# Computed mutants of a three-helix minibinder against a DUF3047 domain

A tryptophan on a β-strand marks this site, with arginines close by and a patch of leucines further along. It belongs to a DUF3047 domain-containing protein from Bacteria, the target of the 89-residue minibinder described here. The complexes were all modelled, and every verdict on binding was computed from those models, with nothing tested at the bench.

Target: MPLARWSTDSAEIVERIAFRLRAEAPANSRLLLWARHGRSVLLHLTSLRVSIRNGWLLANLLVETEPTGRRLLQFVLYLGDDGDSDGTRAGATIHTDSREGGQLVQLWGEDLQRAVWDGVLDIVEGSLHLAESRHRGLPLSLLGFSCSGNQLHVDIQAGEGA

Starting design: MEEEEKRGRRRRKFMKEFLLDRLESLIEFVSDLSDEDDEEKKEEKEAIIESLESIYDELKKLNASPEDFEKIDETLEDFIKEIEELLNR

Co-folded model of the target and the binder:
Amino acid sequence: MPLARWSTDSAEIVERIAFRLRAEAPANSRLLLWARHGRSVLLHLTSLRVSIRNGWLLANLLVETEPTGRRLLQFVLYLGDDGDSDGTRAGATIHTDSREGGQLVQLWGEDLQRAVWDGVLDIVEGSLHLAESRHRGLPLSLLGFSCSGNQLHVDIQAGEGA
Amino acid sequence: MEEEEKRGRRRRKFMKEFLLDRLESLIEFVSDLSDEDDEEKKEEKEAIIESLESIYDELKKLNASPEDFEKIDETLEDFIKEIEELLNR
């Protein structure tokens, strides 16, 4: 049984993902332009939308390159349902069905998936920090995290300092 | 053993609900797109939404086999192409 449950909505998740995506861009860019090896991709952060469902989180983002134009990437993060709060099985996939979208995913997909996933993990880590401040002196650990009721849930338990 | 059985049941539940949720998220996404006084773009946006809603309604009613889910997923990817064409006009 968890000592505490912390829950958040899609607005905070969007904010954290956007922060991570911006952190990967060159520091001096007002445009969210990712560049490597002579190639670049523009990220349309105002298009970022997050939908929270039972067991997964869906994120939609427009990305753009000169040769491909604007492409819709849908990130799917499986976080577990009611009977399965094992966040270690979480995965991310990107859905696109165009040849141009596939080329984008080949070049940028791992970095994009990492930024999206890290945005979610920032919330998990923040929830643990909040619990530590409220239960001073008690060792705490992550029990798990999951999606339901249009919220991301982080469950925290006593003990287990590893 | 038990882990594989539990994983199989989750996968079947995930596949059915997953497609419905993907459709809902795309309908919401297209609905939020700006048409900025472009009547042609507005009409195309509305046509895409109507098509996605029709697929959603059909899938929701369907007592479908796993093979039916694969057909719907392929159709959905075609509509993603249509959305991308709208975005690049």

In the starting model, two binder helices met the target. On helix 1, Phe14, Glu17, Phe18 and Asp21 lay against the target's Trp56, while Asp21, Glu24 and Glu28 formed salt bridges with its Arg53. Further along, Phe29 covered a leucine-lined patch. Helix 3 ran past the target's Arg70, Arg71 and Asp97. Each mutant below was compared with the working design, meaning the best-ranked binder so far, and replaced it only by ranking higher.

## 1. Serine 25 to valine

Ser25, on helix 1 of the binder, packed against the target's Leu58. The edit exchanged its small polar side chain for a branched, nonpolar one. The mutant ranked lower than the working design, which stayed unchanged. Val25 could not be placed reliably in the model, so the contacts did not explain the drop.

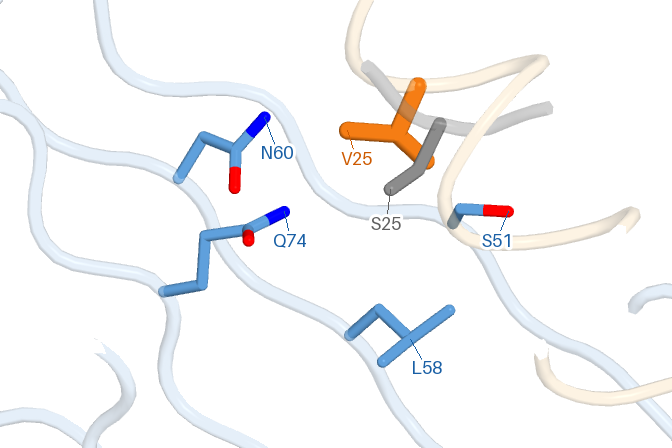
Close-up of serine 25 to valine, with the old side chain in gray, the new one in orange and target residues Ser51, Leu58, Asn60 and Gln74 in blue. In every panel, a dashed line is a polar contact in that particular model; a bond that most other predictions lack is treated as absent in the text.

## 2. Glutamate 24 to proline

Glu24, on the same helix, formed a salt bridge with the target's Arg53. The edit removed the charge and put proline within the helix. This mutant scored below the working design and was not carried forward. The position of Pro24 was uncertain. Proline fits poorly inside a helix, which may have mattered as much as the lost charge.

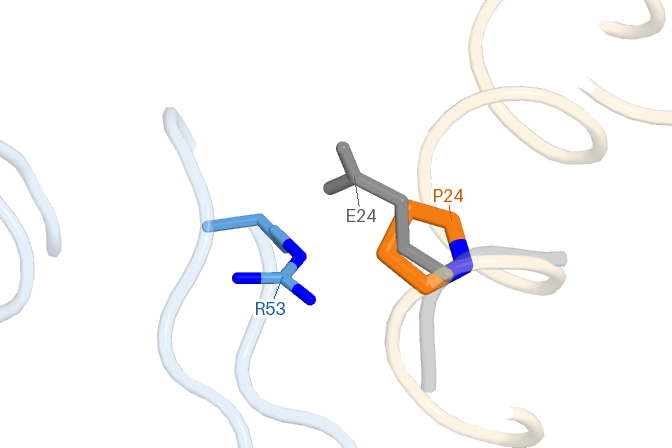
Close-up of glutamate 24 to proline, with target residue Arg53.

## 3. Glutamate 77 to valine

Glu77, on helix 3, packed against the target's Asp97 even though both are negatively charged. Valine took away the binder's charge. The mutant ranked level with the working design, which was kept. Val77 still packed against Asp97, and relieving the like charges seemed to make little predicted difference on its own.

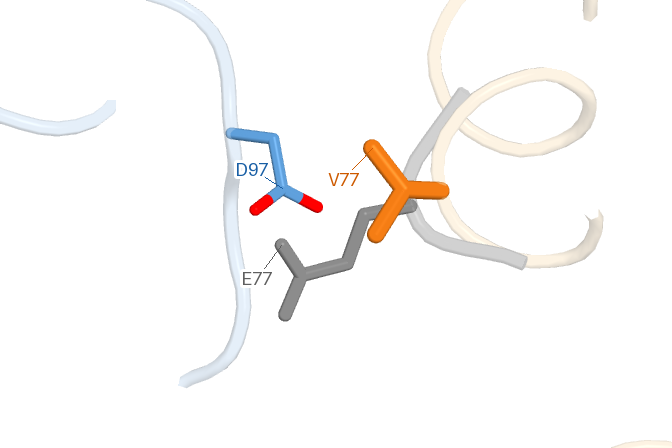
Close-up of glutamate 77 to valine, with target residue Asp97.

## 4. Phenylalanine 29 to tryptophan

Phe29, on helix 1, packed against the target's Ser47, Asn60, Leu62 and Leu72. The edit kept an aromatic ring but made it larger. The mutant ranked higher and became the working design. Trp29 reached Arg49, Asn60, Leu61, Leu62 and Leu72, and its side chain hydrogen-bonded to the backbone of Ser47. Elsewhere, the binder's Ser25 gained a hydrogen bond to Ser51. A likely reason is that tryptophan offered more nonpolar surface along with a polar group.

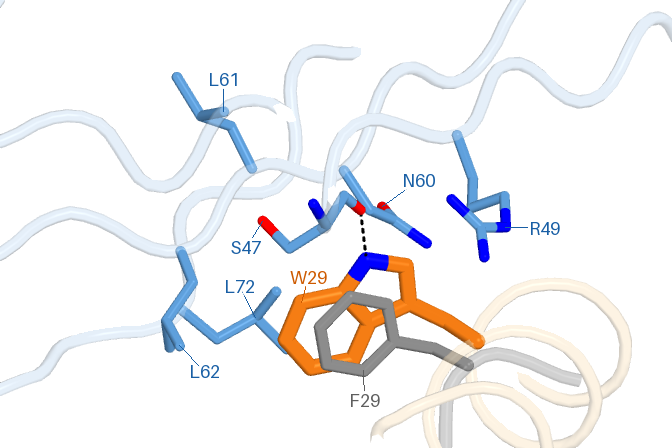
Close-up of phenylalanine 29 to tryptophan, with target residues Ser47, Arg49, Asn60, Leu61, Leu62 and Leu72.

## 5. Arginine 22 to methionine

Arg22, on helix 1, hydrogen-bonded to the target's Gln74 and packed against Gln74 and His95. Methionine is similarly long but uncharged. The mutant scored far below the working design, which remained in place. Met22 still packed against Gln74, but the hydrogen bond and the His95 contact were gone. The loss of a polar, charged group probably contributed.

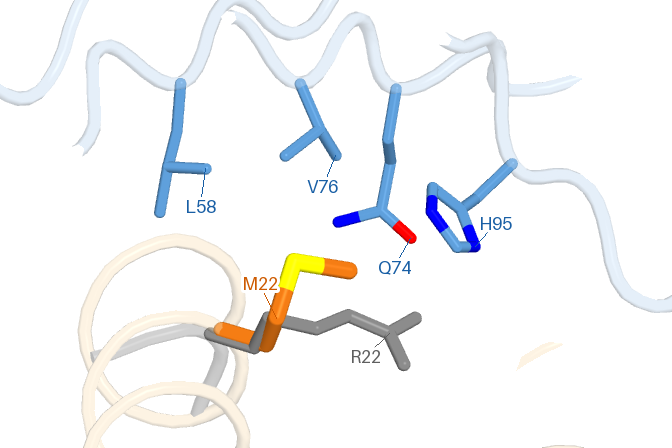
Close-up of arginine 22 to methionine, with target residues Leu58, Gln74, Val76 and His95.

## 6. Phenylalanine 18 to leucine

Phe18, on helix 1, packed against the target's Trp56, Val76 and His95. The edit replaced its ring with a smaller, nonaromatic side chain. Far lower in the ranking than the working design, this mutant was dropped. The whole binder shifted in the model. Leu18 met Leu58, Gln74, Val76 and His95 but not Trp56, and Asp21 lost its contacts with Arg53 and Trp56. The missing aromatic surface was a plausible cause.

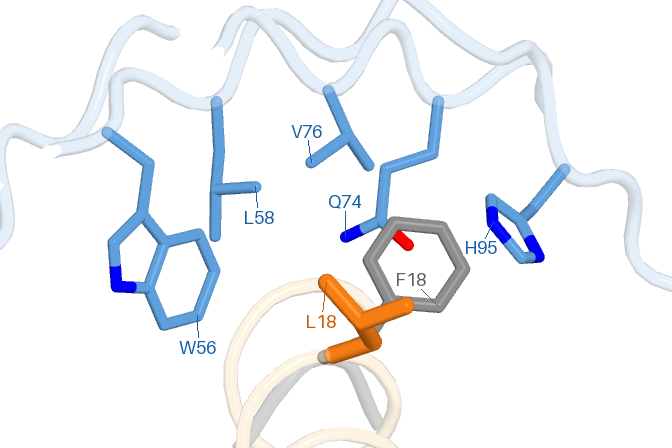
Close-up of phenylalanine 18 to leucine, the old binder laid onto the new pose, with target residues Trp56, Leu58, Gln74, Val76 and His95.

## 7. Phenylalanine 18 to methionine with arginine 22 to asparagine

This mutant combined two edits on helix 1. Phe18 packed against the target's Trp56, Val76 and His95, while Arg22 hydrogen-bonded to Gln74 and touched His95. Methionine removed the ring, and asparagine brought a shorter, uncharged side chain. The pair scored far below the working design, which did not change. Neither new side chain was placed reliably. Losing both the ring and the charge may have hurt, but the two effects could not be separated.

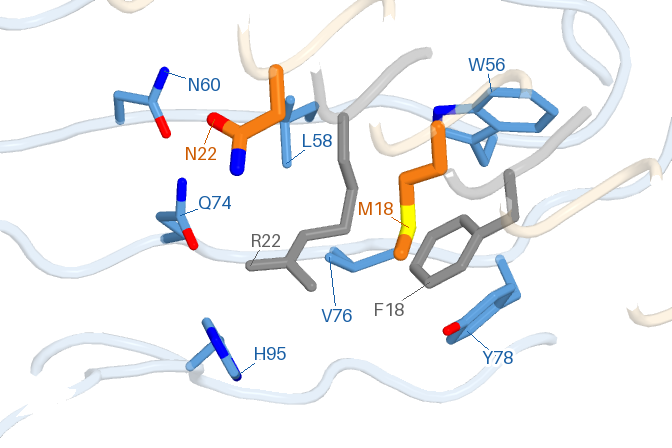
Close-up of phenylalanine 18 to methionine and arginine 22 to asparagine, with target residues Trp56, Leu58, Asn60, Gln74, Val76, Tyr78 and His95.

## 8. Arginine 22 to lysine with lysine 81 to tyrosine

One edit fell on each contacting helix. Arg22 made the same Gln74 and His95 contacts as before, and Lys81, on helix 3, had only slight contact with the target's Asp97 and Ser98. Lysine preserved the positive charge at position 22, whereas tyrosine removed it at position 81. The mutant ranked far lower, leaving the working design as it was. Both new side chains were poorly defined in the model, so the contacts could not show which edit did the harm.

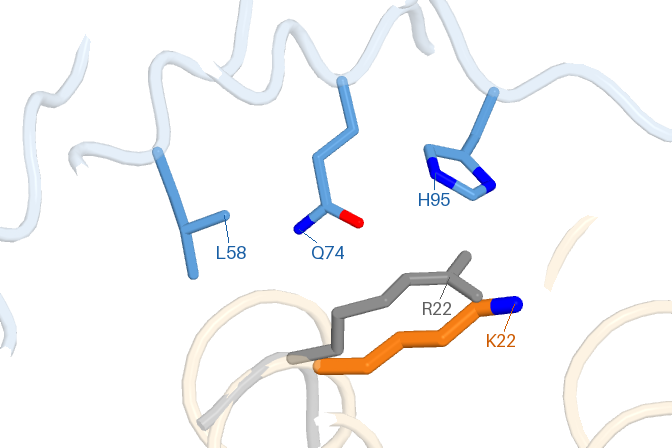
Close-up of arginine 22 to lysine, the mutant laid onto the earlier design's pose, with target residues Leu58, Gln74 and His95.

## 9. Phenylalanine 14 to arginine

Phe14, near the start of helix 1's contact surface, packed against the target's Trp56 and Tyr78. The edit swapped an aromatic ring for a long, positively charged side chain. The mutant scored far above its predecessor and became the working design. Arg14 kept its packing on Trp56, gave up Tyr78, and hydrogen-bonded through its side chain to the backbone of Asn54. Arginine probably suited this edge because it could lie against the ring and also make a polar contact.

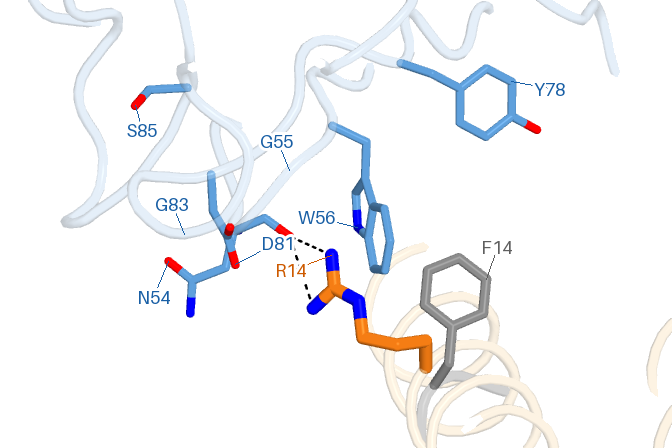
Close-up of phenylalanine 14 to arginine, with target residues Asn54, Gly55, Trp56, Tyr78, Asp81, Gly83 and Ser85.

## 10. Isoleucine 83 to glutamate

Ile83, on helix 3, packed against the target's Leu72. The edit put a negative charge where a nonpolar side chain had been. Its rank was far lower, and the working design stood. Glu83 had no dependable position in the model. A charged group was probably a poor partner for leucine.

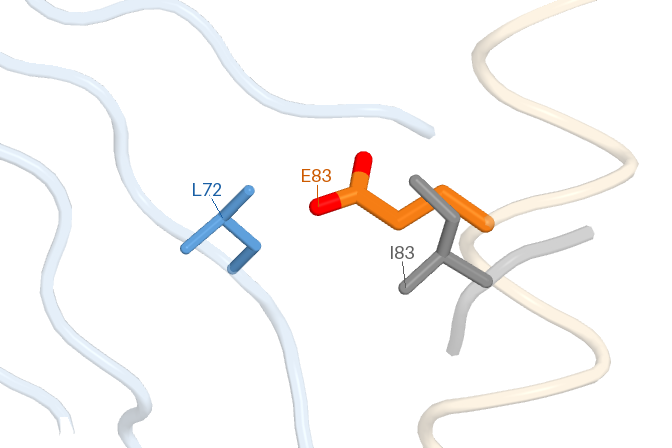
Close-up of isoleucine 83 to glutamate, with target residue Leu72.

## 11. Glutamate 77 to serine with glutamate 84 to serine

Both edits replaced acidic residues on helix 3. Glu77 by now had only light contact with the target's Thr96, Asp97 and Ser98. Glu84 formed a salt bridge with Arg71 and hydrogen bonds to Thr96 and the backbone of Leu72, but also lay near the like-charged Asp97. The mutant ranked higher and became the working design. Ser77 hydrogen-bonded to the backbones of Thr96 and Ser98. Ser84 kept its packing on Arg71 and its bond to the Leu72 backbone, while the binder's Glu85 took up a salt bridge with Arg71. Less negative charge near Asp97 may have helped, though the gain could not be assigned to either edit.

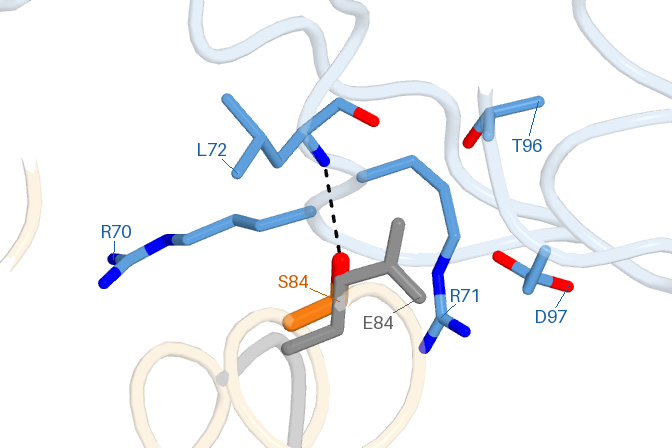
Close-up of glutamate 84 to serine, with target residues Arg70, Arg71, Leu72, Thr96 and Asp97.

## 12. Arginine 14 to lysine with aspartate 21 to glycine

Two helix 1 residues changed together. Arg14 packed against the target's Trp56 and hydrogen-bonded to the Asn54 backbone. Asp21 packed against Arg53 and Trp56, with a salt bridge to the former and a hydrogen bond to the latter. The mutant scored below the working design, which was retained. Lys14 held no steady contact, and Gly21 only grazed the surface. Glycine has no side chain to replace aspartate's interactions, but lysine's share of the loss remained unknown.

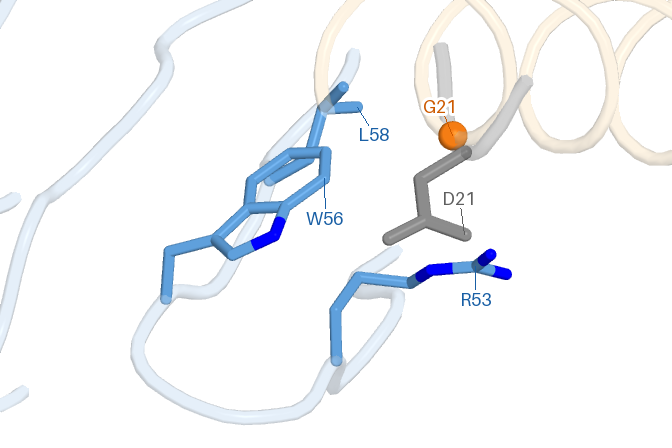
Close-up of aspartate 21 to glycine, with target residues Arg53, Trp56 and Leu58.

## 13. Leucine 26 to phenylalanine

Leu26, on helix 1, packed against the target's Gln74. The edit introduced a larger, aromatic side chain. The mutant ranked lower and was not carried forward. Phe26 touched Leu72 as well as Gln74, so the contacts at this position did not explain the result.

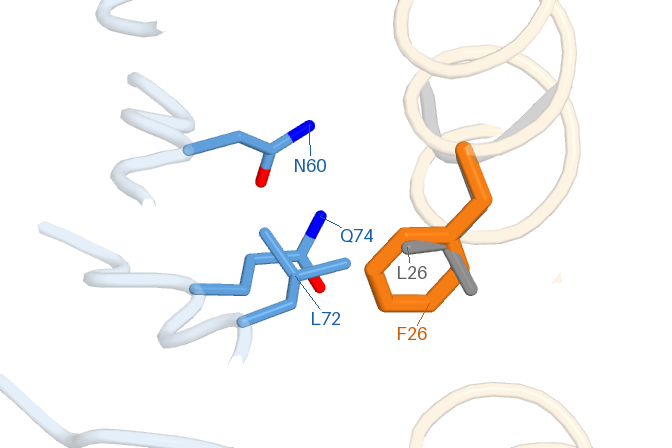
Close-up of leucine 26 to phenylalanine, with target residues Asn60, Leu72 and Gln74.

## 14. Aspartate 21 to glutamate

Asp21 was edited alone here, with its salt bridge to the target's Arg53 and its packing and hydrogen bond at Trp56 all in place beforehand. Glutamate carried the same charge on a longer side chain. Even so, the mutant scored below the working design, which was kept. Glu21 still touched both residues and hydrogen-bonded to Trp56, but the salt bridge was gone, as was Arg14's bond to the Asn54 backbone. The extra length probably fitted less well.

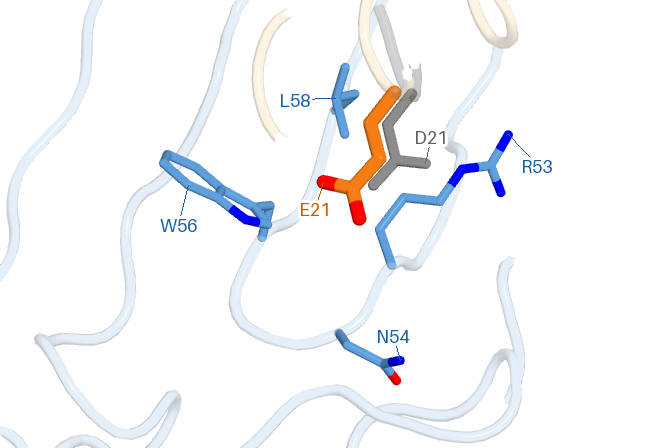
Close-up of aspartate 21 to glutamate, with target residues Arg53, Asn54, Trp56 and Leu58.

## 15. Glutamate 24 to arginine

Glu24 still formed its salt bridge with the target's Arg53. The edit reversed the charge, setting arginine near arginine. The mutant ranked about level with the working design, which was left unchanged. Arg24 made only faint contact with Arg53. Asp21 and Glu28 also paired with Arg53, which may be why the loss of one partner was tolerated.

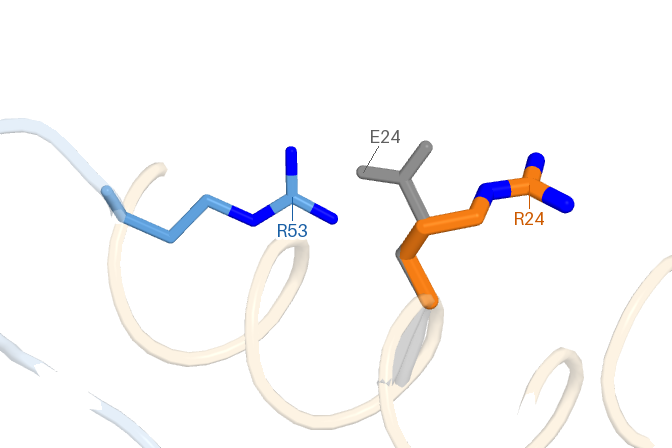
Close-up of glutamate 24 to arginine, with target residue Arg53.

## 16. Asparagine 88 to glutamate

Asn88, near the end of helix 3, packed against the target's Gly69 and Arg70 and hydrogen-bonded to the Arg70 backbone. Glutamate was longer and negatively charged. The mutant ranked lower, and the working design stood. Glu88 kept the hydrogen bond but lost the packing, and the neighboring Glu85 lost its salt bridge with Arg71. The larger, charged side chain may have disturbed a close fit.

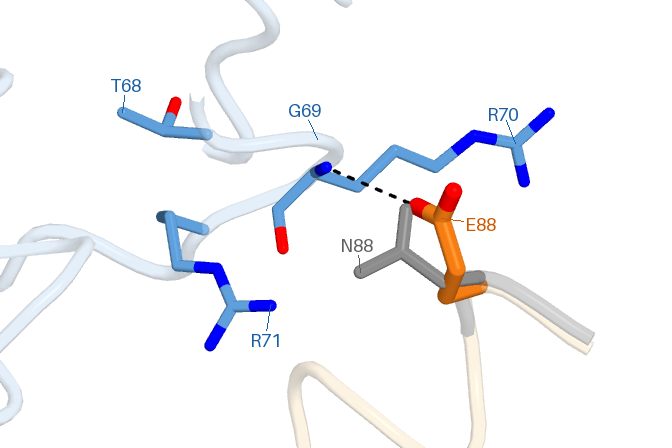
Close-up of asparagine 88 to glutamate, with target residues Thr68, Gly69, Arg70 and Arg71.

## The best-ranked design

The overall best was the mutant from section 11, which combined Arg14, Trp29, Ser77 and Ser84. It ranked far higher than the starting design, and its interface was modelled with confidence.

Best design: MEEEEKRGRRRRKRMKEFLLDRLESLIEWVSDLSDEDDEEKKEEKEAIIESLESIYDELKKLNASPEDFEKIDETLSDFIKEISELLNR

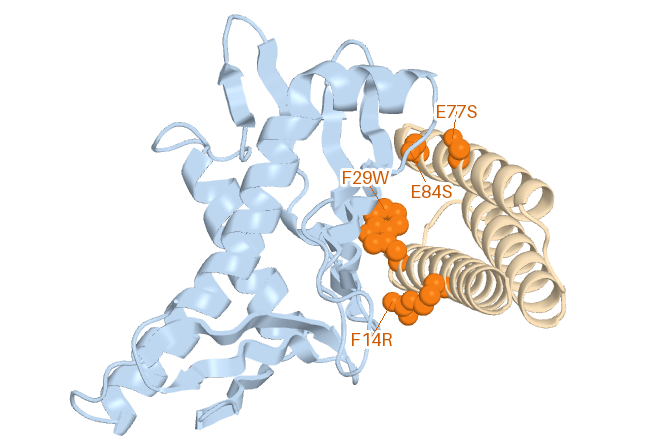
The whole final complex, with the target in pale blue, the binder in pale orange and the side chains that differ from the start shown as orange spheres.

## What this target wants from a binder

The predictions favor a helix 1 that lays mixed chemistry across Trp56. Arginine at position 14 and phenylalanine at 18 suited that surface, and leucine at 18 fared much worse. Aspartate at 21 was preferred to the longer glutamate. Arginine at 22 appeared important beside Gln74 and His95: methionine alone ranked far lower, while asparagine and lysine were tried only alongside other edits. Tryptophan at 29 suited the leucine patch.

Other positions called for restraint. Serine at 25 and leucine at 26 outranked the bulkier valine and phenylalanine, for reasons the contacts left open. Position 24 tolerated a reversed charge but not proline, so its salt bridge seemed dispensable.

On helix 3, the predictions favor a nonpolar side chain at 83, facing Leu72, and asparagine at 88, beside Gly69 and Arg70. Serines at 77 and 84 helped as a pair near Asp97, though their separate shares are unknown. The things to avoid are a charge against Leu72, the loss of the ring at 18, and a proline within helix 1.